The target is a bacterial HMA domain-containing protein, possibly just one domain of it: MTKKTYKVKGMDCDACAKMIELDLEDQNIKASCNYAKELLEVELTDDKDEEKVKNIVKNGGYELA

The starting binder is a nanobody of 119 residues: QVQLVESGGGLVQPGGSLRLSCAASGSVSSFNMIGWYRQAPGEQRESVASMNSRGRTVYADSVKGRFTISRDNAKNTVALQMNSLKPEDTAVYYCHAWSLILGRRYHYWGQGTQVTVSS

Structure prediction before any mutation:
């Protein structure tokens, strides 16, 4: 299990951050997204899950830094 | 061309209910997110309720348990059922949506509908 932190660009409000958390949790990825800090922290149990995180964030219209 | 038109606002007594509706000129299921914001006089606009394309919902803490967002794909509308209304819910309510098109996010706003909760 590995924790990774990403900077997220494009969040417009706290609802955006909560929705990212929900989308990741639907894929069994524990996540914490902080709108004010523009940070997404995820717990990865499978190396392939990092690509899922990137795809979910991109499909939501946000950018990972 | 996407247009969002709100309806259902009005004057209601504390404890009452209103149902807001947002009609879209395009398909509501094609939005990546659609929902409601509100702005009271002298305050910043705040998110009230949002729904993503898969039907997951997020509510502001101040309305959780009292407001319900729903989508009707056949009528191409999104509704906000507001129950147990309080004077602090008084605001202009805006329908808001965005779509991701070719990697770009496009935002759409309605004109707003006034909700007033007063004795």

Residues are numbered sequentially along each chain, not by an antibody scheme. None of these binders has been made or assayed, so every structure and binding effect is a prediction.

The target site has a helical face, where nonpolar Ala15, Met19 and Leu22 lie beside acidic Asp23 and Asp26, and a neighboring region containing Gly10, Asp12 and the stretch from Asn59 to Tyr62. The starting binder meets the helix with Met33 of CDR1 and Asn52, Arg54, Arg56 and Val58 of CDR2. Its CDR3 reaches the neighboring region through Trp98, Leu100 and Arg105. Each candidate is built from and compared with the reference, the best design so far.

The first candidate carries R56N in CDR2, which is expected to help binding greatly. The binder's Arg56 rests against target Leu22 and forms a salt bridge with Asp26. Asparagine keeps the leucine contact and hydrogen-bonds to both Asp23 and Asp26, suggesting that a short polar side chain fits here. Among other shifts, binder Asn32 gains a hydrogen bond to the target's Gly60 backbone, and binder Trp98 replaces Arg105 against target Tyr62. This candidate becomes the reference.

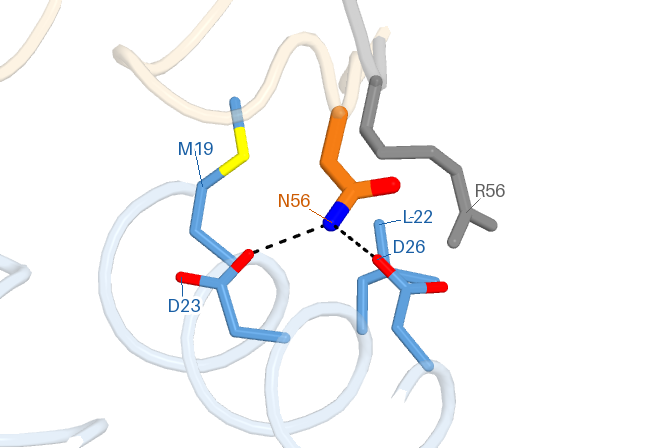
R56N is shown with the old side chain in gray, the new one in orange, and target Met19, Leu22, Asp23 and Asp26 in blue. Dashes in these pictures mark polar contacts in a single prediction; only those that persist from model to model count as bonds in the text.

Combining R54H and V58F in CDR2 is expected to hurt badly. Histidine only grazes target Asp23, with which the arginine formed a salt bridge. Valine lies against target Ala15, Lys18 and Met19, whereas the larger phenylalanine retains only Ala15. Either loss could be responsible, and neither change is kept.

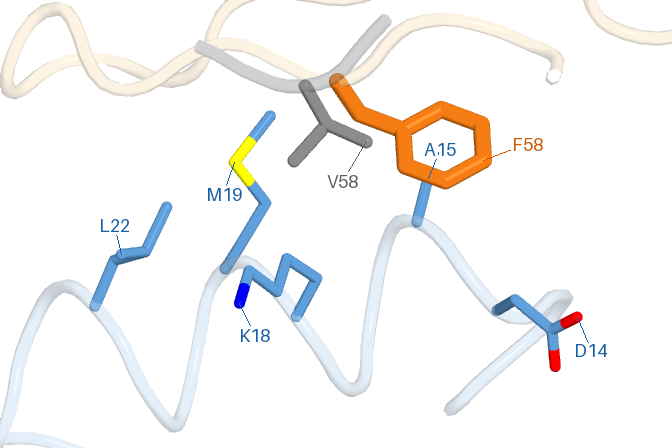
V58F is shown with target Ala15, Lys18, Met19 and Leu22.

S50E, also in CDR2, is expected to make little difference. Serine and glutamate alike make only glancing contact with target Ala15 and Met19, so the added charge appears to find no partner and disturb little. The reference stays.

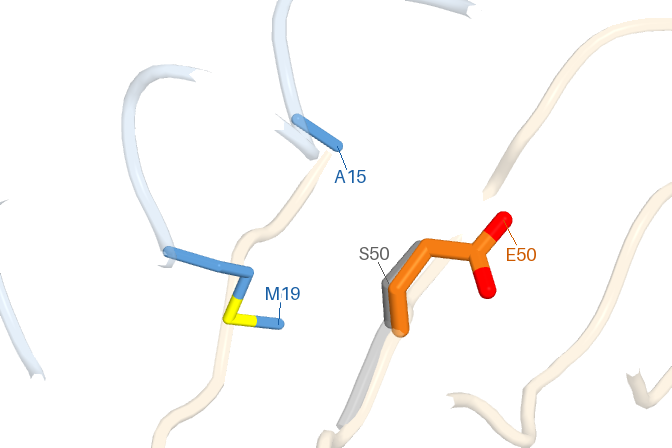
S50E appears beside target Ala15 and Met19.

In CDR3, L100P with R105F is expected to hurt severely. In the reference, binder Leu100 touches target Gly61, while binder Arg105 forms a salt bridge with target Asp12 and hydrogen-bonds to the backbone of Gly10 and Gly61. The candidate cannot be placed reliably on the target and is dropped. Phenylalanine cannot supply those polar bonds, and proline may distort the loop, but their effects cannot be separated.

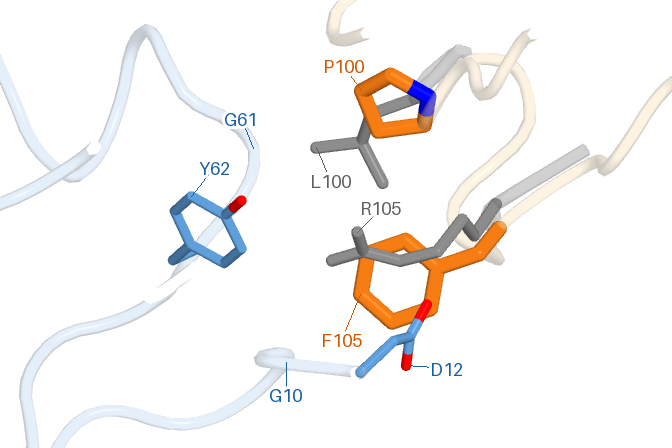
L100P and R105F are shown with target Gly10, Asp12, Gly61 and Tyr62.

The CDR2 pair R54N and N56D is expected to hurt a great deal. It removes the binder's salt bridge to target Asp23 and puts a carboxylate where asparagine bonded to Asp23 and Asp26. No dependable bound structure emerges, though repulsion from this acidic patch is a plausible cause. The reference stands.

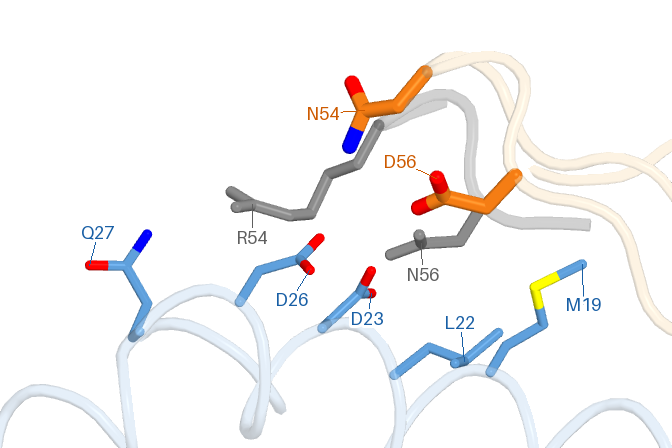
R54N and N56D appear with target Leu22, Asp23, Asp26 and Gln27.

On its own, R105N is expected to hurt greatly. Asparagine is neutral and much shorter than the arginine that reaches target Asp12 and the backbone of Gly10 and Gly61. The candidate's position on the target is uncertain, but the result suggests that this CDR3 residue needs positive charge, length or both. The change is discarded.

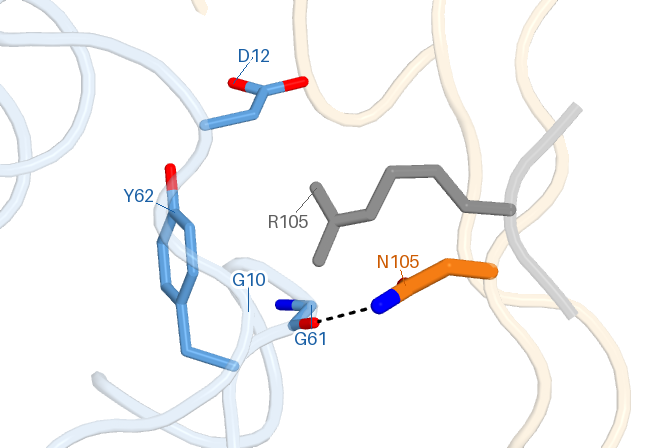
R105N is shown near target Gly10, Asp12, Gly61 and Tyr62.

Together, M33F in CDR1 and R54A in CDR2 are expected to hurt markedly. The binder's flexible Met33 fits against target Cys16 and Met19, where a rigid ring may be awkward, and alanine cannot replace the salt bridge to target Asp23. With no trustworthy model of the complex, both explanations remain open. Neither change is retained.

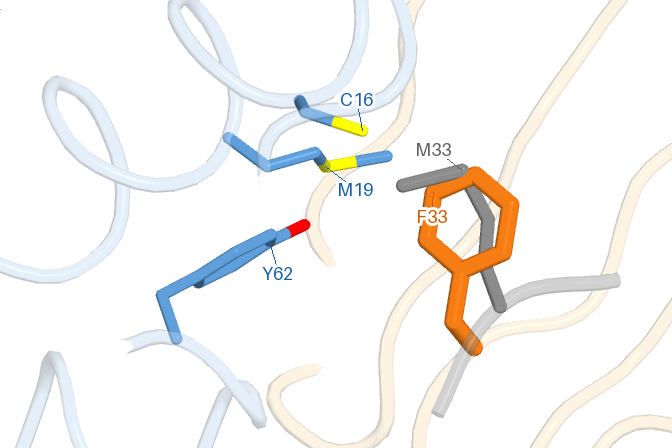
M33F appears with target Cys16, Met19 and Tyr62.

The next candidate joins T57R in CDR2 to R105K in CDR3 and is expected to help. Lysine preserves the salt bridge to target Asp12 and the hydrogen bond to the Gly10 backbone, while giving up the bond to Gly61 and the packing against Gly10. Binder residue 57 only skims target Met19 and Leu22, before and after. These contacts do not explain the gain, and neither change can be credited alone. Both enter the reference.

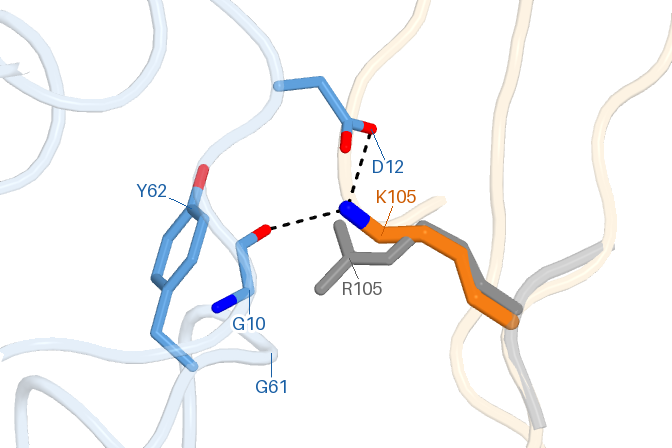
R105K is shown with target Gly10, Asp12, Gly61 and Tyr62.

With L100H in CDR3, binding is expected to stay about the same. Histidine touches target Gly61 as leucine does and adds a hydrogen bond to its backbone. Binder Asn32 also gains contacts with target Asn59 and Gly60. New hydrogen bonds may merely repay the cost of taking polar groups out of water. The reference keeps leucine.

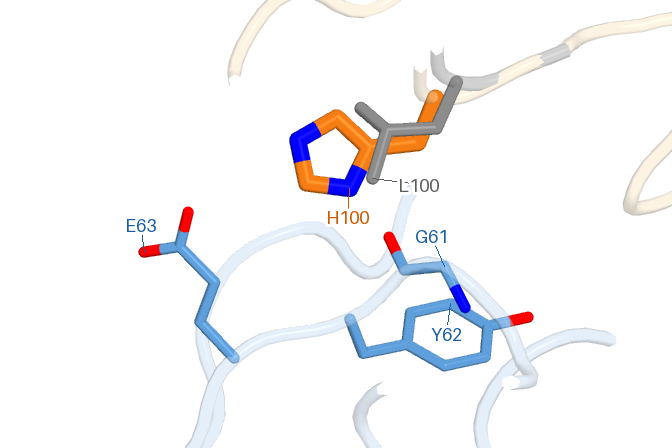
L100H appears beside target Gly61, Tyr62 and Glu63.

N52E in CDR2 is expected to hurt severely. The binder's Asn52 lies against target Met19 and hydrogen-bonds to Asp23. Glutamate would bring a longer, negatively charged side chain toward that aspartate, probably trading a hydrogen bond for repulsion. The candidate finds no well-defined binding arrangement and is set aside.

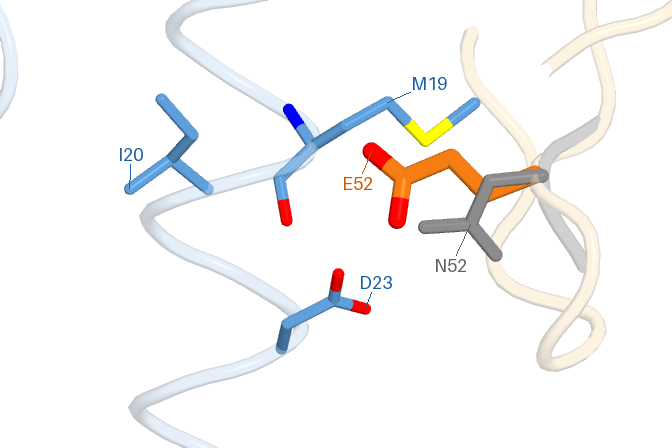
N52E, laid onto the reference's pose, is shown with target Met19, Ile20 and Asp23.

Pairing N32I in CDR1 with R54T in CDR2 is expected to hurt. Isoleucine touches target Gly60 but loses asparagine's hydrogen bond to its backbone. Threonine hydrogen-bonds to target Asp23, whereas arginine in the current reference forms salt bridges with Asp23 and Asp26. Both positions stay in contact, apparently on poorer terms overall, and the pair is rejected.

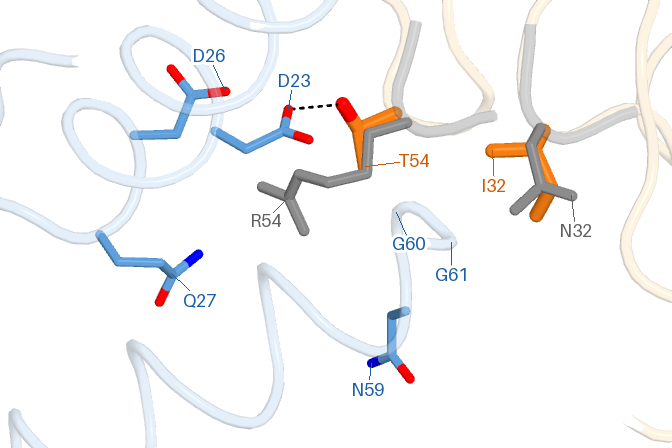
N32I and R54T are shown with target Asp23, Asp26, Asn59 and Gly60.

N56R, which restores the starting residue, is expected to hurt greatly. It removes the asparagine that bonds to target Asp23 and Asp26, and the complex can no longer be modelled with confidence. The starting design did accommodate arginine here, so context may matter, perhaps the neighboring Arg57 now in the binder. The comparison favors asparagine in both directions, and it stays.

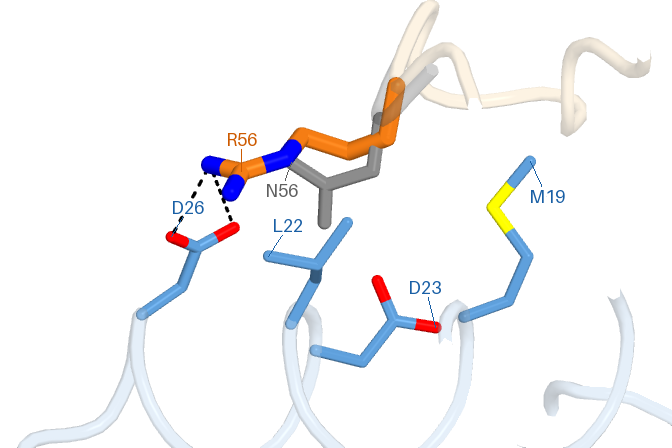
N56R appears with target Met19, Leu22, Asp23 and Asp26.

A candidate with V58G in CDR2 and K105G in CDR3 is expected to hurt binding badly. It strips away both the side chain covering target Ala15, Lys18 and Met19 and the charge that pairs with target Asp12. Glycine may also loosen the loops. No reliable placement results, and the reference is unchanged.

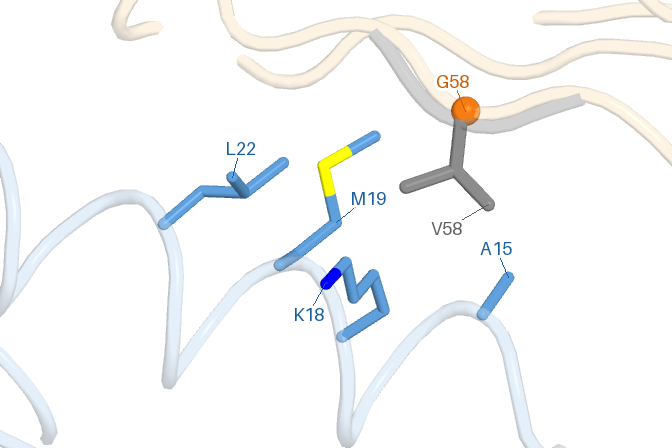
V58G, laid onto the reference's pose, is shown with target Ala15, Lys18, Met19 and Leu22.

Back in CDR2, S50I is expected to hurt greatly. Isoleucine presses against target Ala15 and Met19, which serine scarcely reaches. Elsewhere, binder Asn32 loses its bond to target Gly60, binder Met33 leaves target Cys16, and binder Trp98 exchanges target Tyr62 for Gly60. Since glutamate is tolerated here, the trouble may be branched bulk close to the backbone, shifting the binder's fit. Serine is retained.

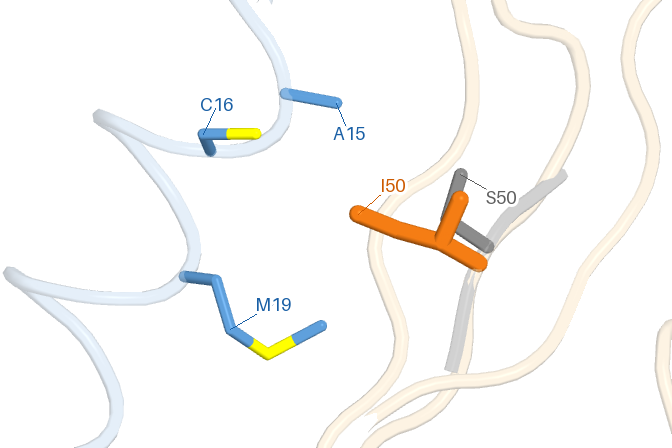
S50I is shown beside target Ala15, Cys16 and Met19.

L100R in CDR3 is expected neither to help nor to hurt appreciably. Like histidine, arginine keeps the contact with target Gly61 and adds a hydrogen bond to its backbone, while binder Asn32 settles against target Gly60. The extra bond again brings no clear advantage, so the reference holds.

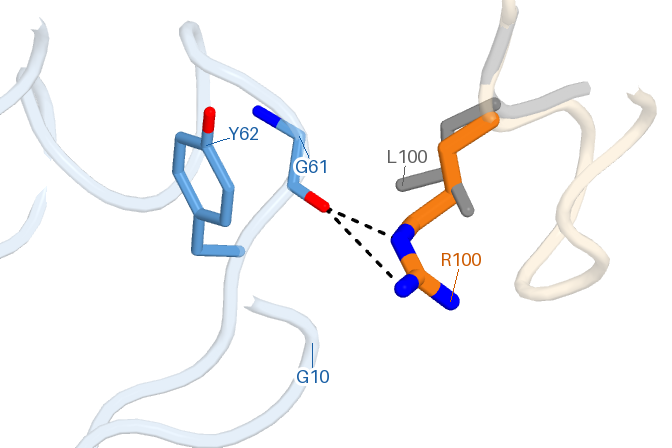
L100R appears with target Gly10, Gly61 and Tyr62.

At the same position, L100V is expected to help. Valine touches target Gly61 just as leucine does. Binder Asn32 gains packing against target Gly60, but it also does so with histidine and arginine, so the contacts alone do not account for the gain. A compact side chain with less freedom to lose on binding may suit this spot. Valine joins the reference.

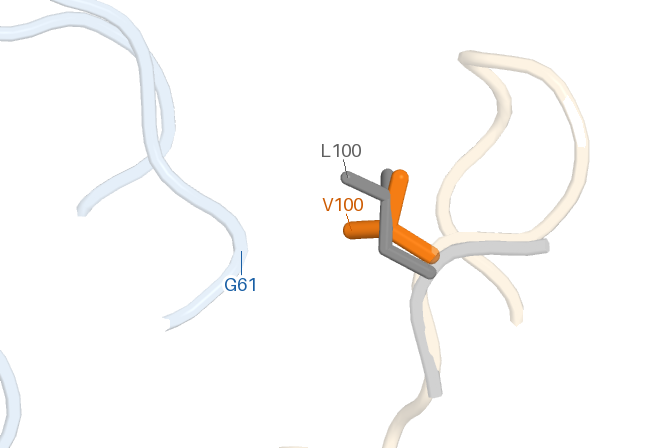
L100V is shown next to target Gly61.

W98I in CDR3 is expected to hurt severely. The broad tryptophan ring lies against target Gly61 and Tyr62, whereas isoleucine merely brushes target Asp12. Binder Asn32 also loses its hold on target Gly60, and binder Met33 its contact with target Cys16, suggesting that the ring helps seat CDR1 as well. Tryptophan stays.

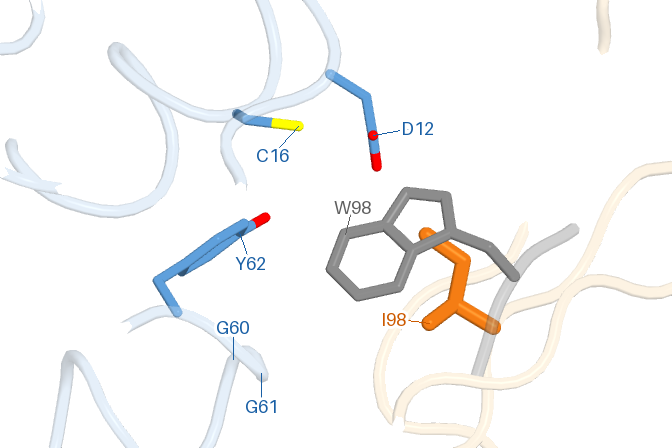
W98I appears with target Asp12, Cys16, Gly60, Gly61 and Tyr62.

The best design overall carries R56N, T57R, L100V and R105K. It is predicted to bind far better than the starting nanobody, although confidence in its modelled interface is only moderate.

Its sequence is: QVQLVESGGGLVQPGGSLRLSCAASGSVSSFNMIGWYRQAPGEQRESVASMNSRGNRVYADSVKGRFTISRDNAKNTVALQMNSLKPEDTAVYYCHAWSVILGRKYHYWGQGTQVTVSS

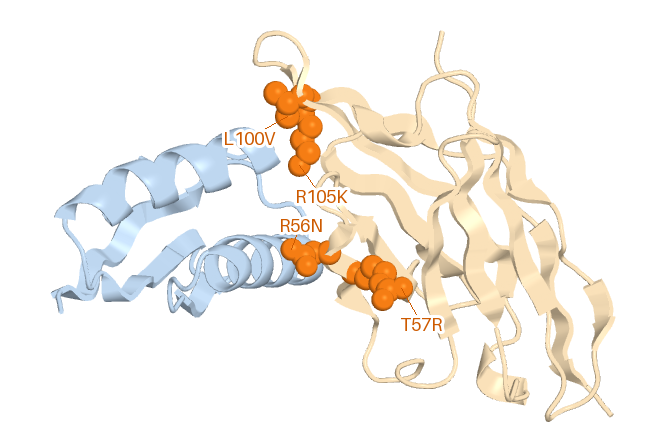
The whole final complex shows the target in pale blue and the binder in pale orange, with side chains that differ from the start as orange spheres.

Against this target, the predictions favor hydrogen-bond donors and well-placed positive charge opposite the aspartates. Binder Asn52, Arg54 and Asn56 serve the target's Asp23 and Asp26 patch, with a short amide strongly preferred to arginine at 56. Target Asp12 calls for a long, positive side chain at binder position 105, although lysine's advantage over arginine is seen only together with T57R.

For packing, the predictions favor the binder's Met33 and Val58 around target Met19, a broad aromatic ring at binder position 98 against target Gly61 and Tyr62, and a compact valine at 100. Binder Asn32 adds a hydrogen bond to the target's Gly60 backbone. The evidence for binder positions 32, 33, 54 and 58 is less direct, because each is changed only in a pair.

The predictions argue against acidic residues facing target Asp23 and Asp26, against losing the binder's positive charges at 54 and 105 or its ring at 98, and against branched bulk at 50. They favor side chains that preserve the fit across both the helix and the loops, since an added local contact can come at the cost of others elsewhere.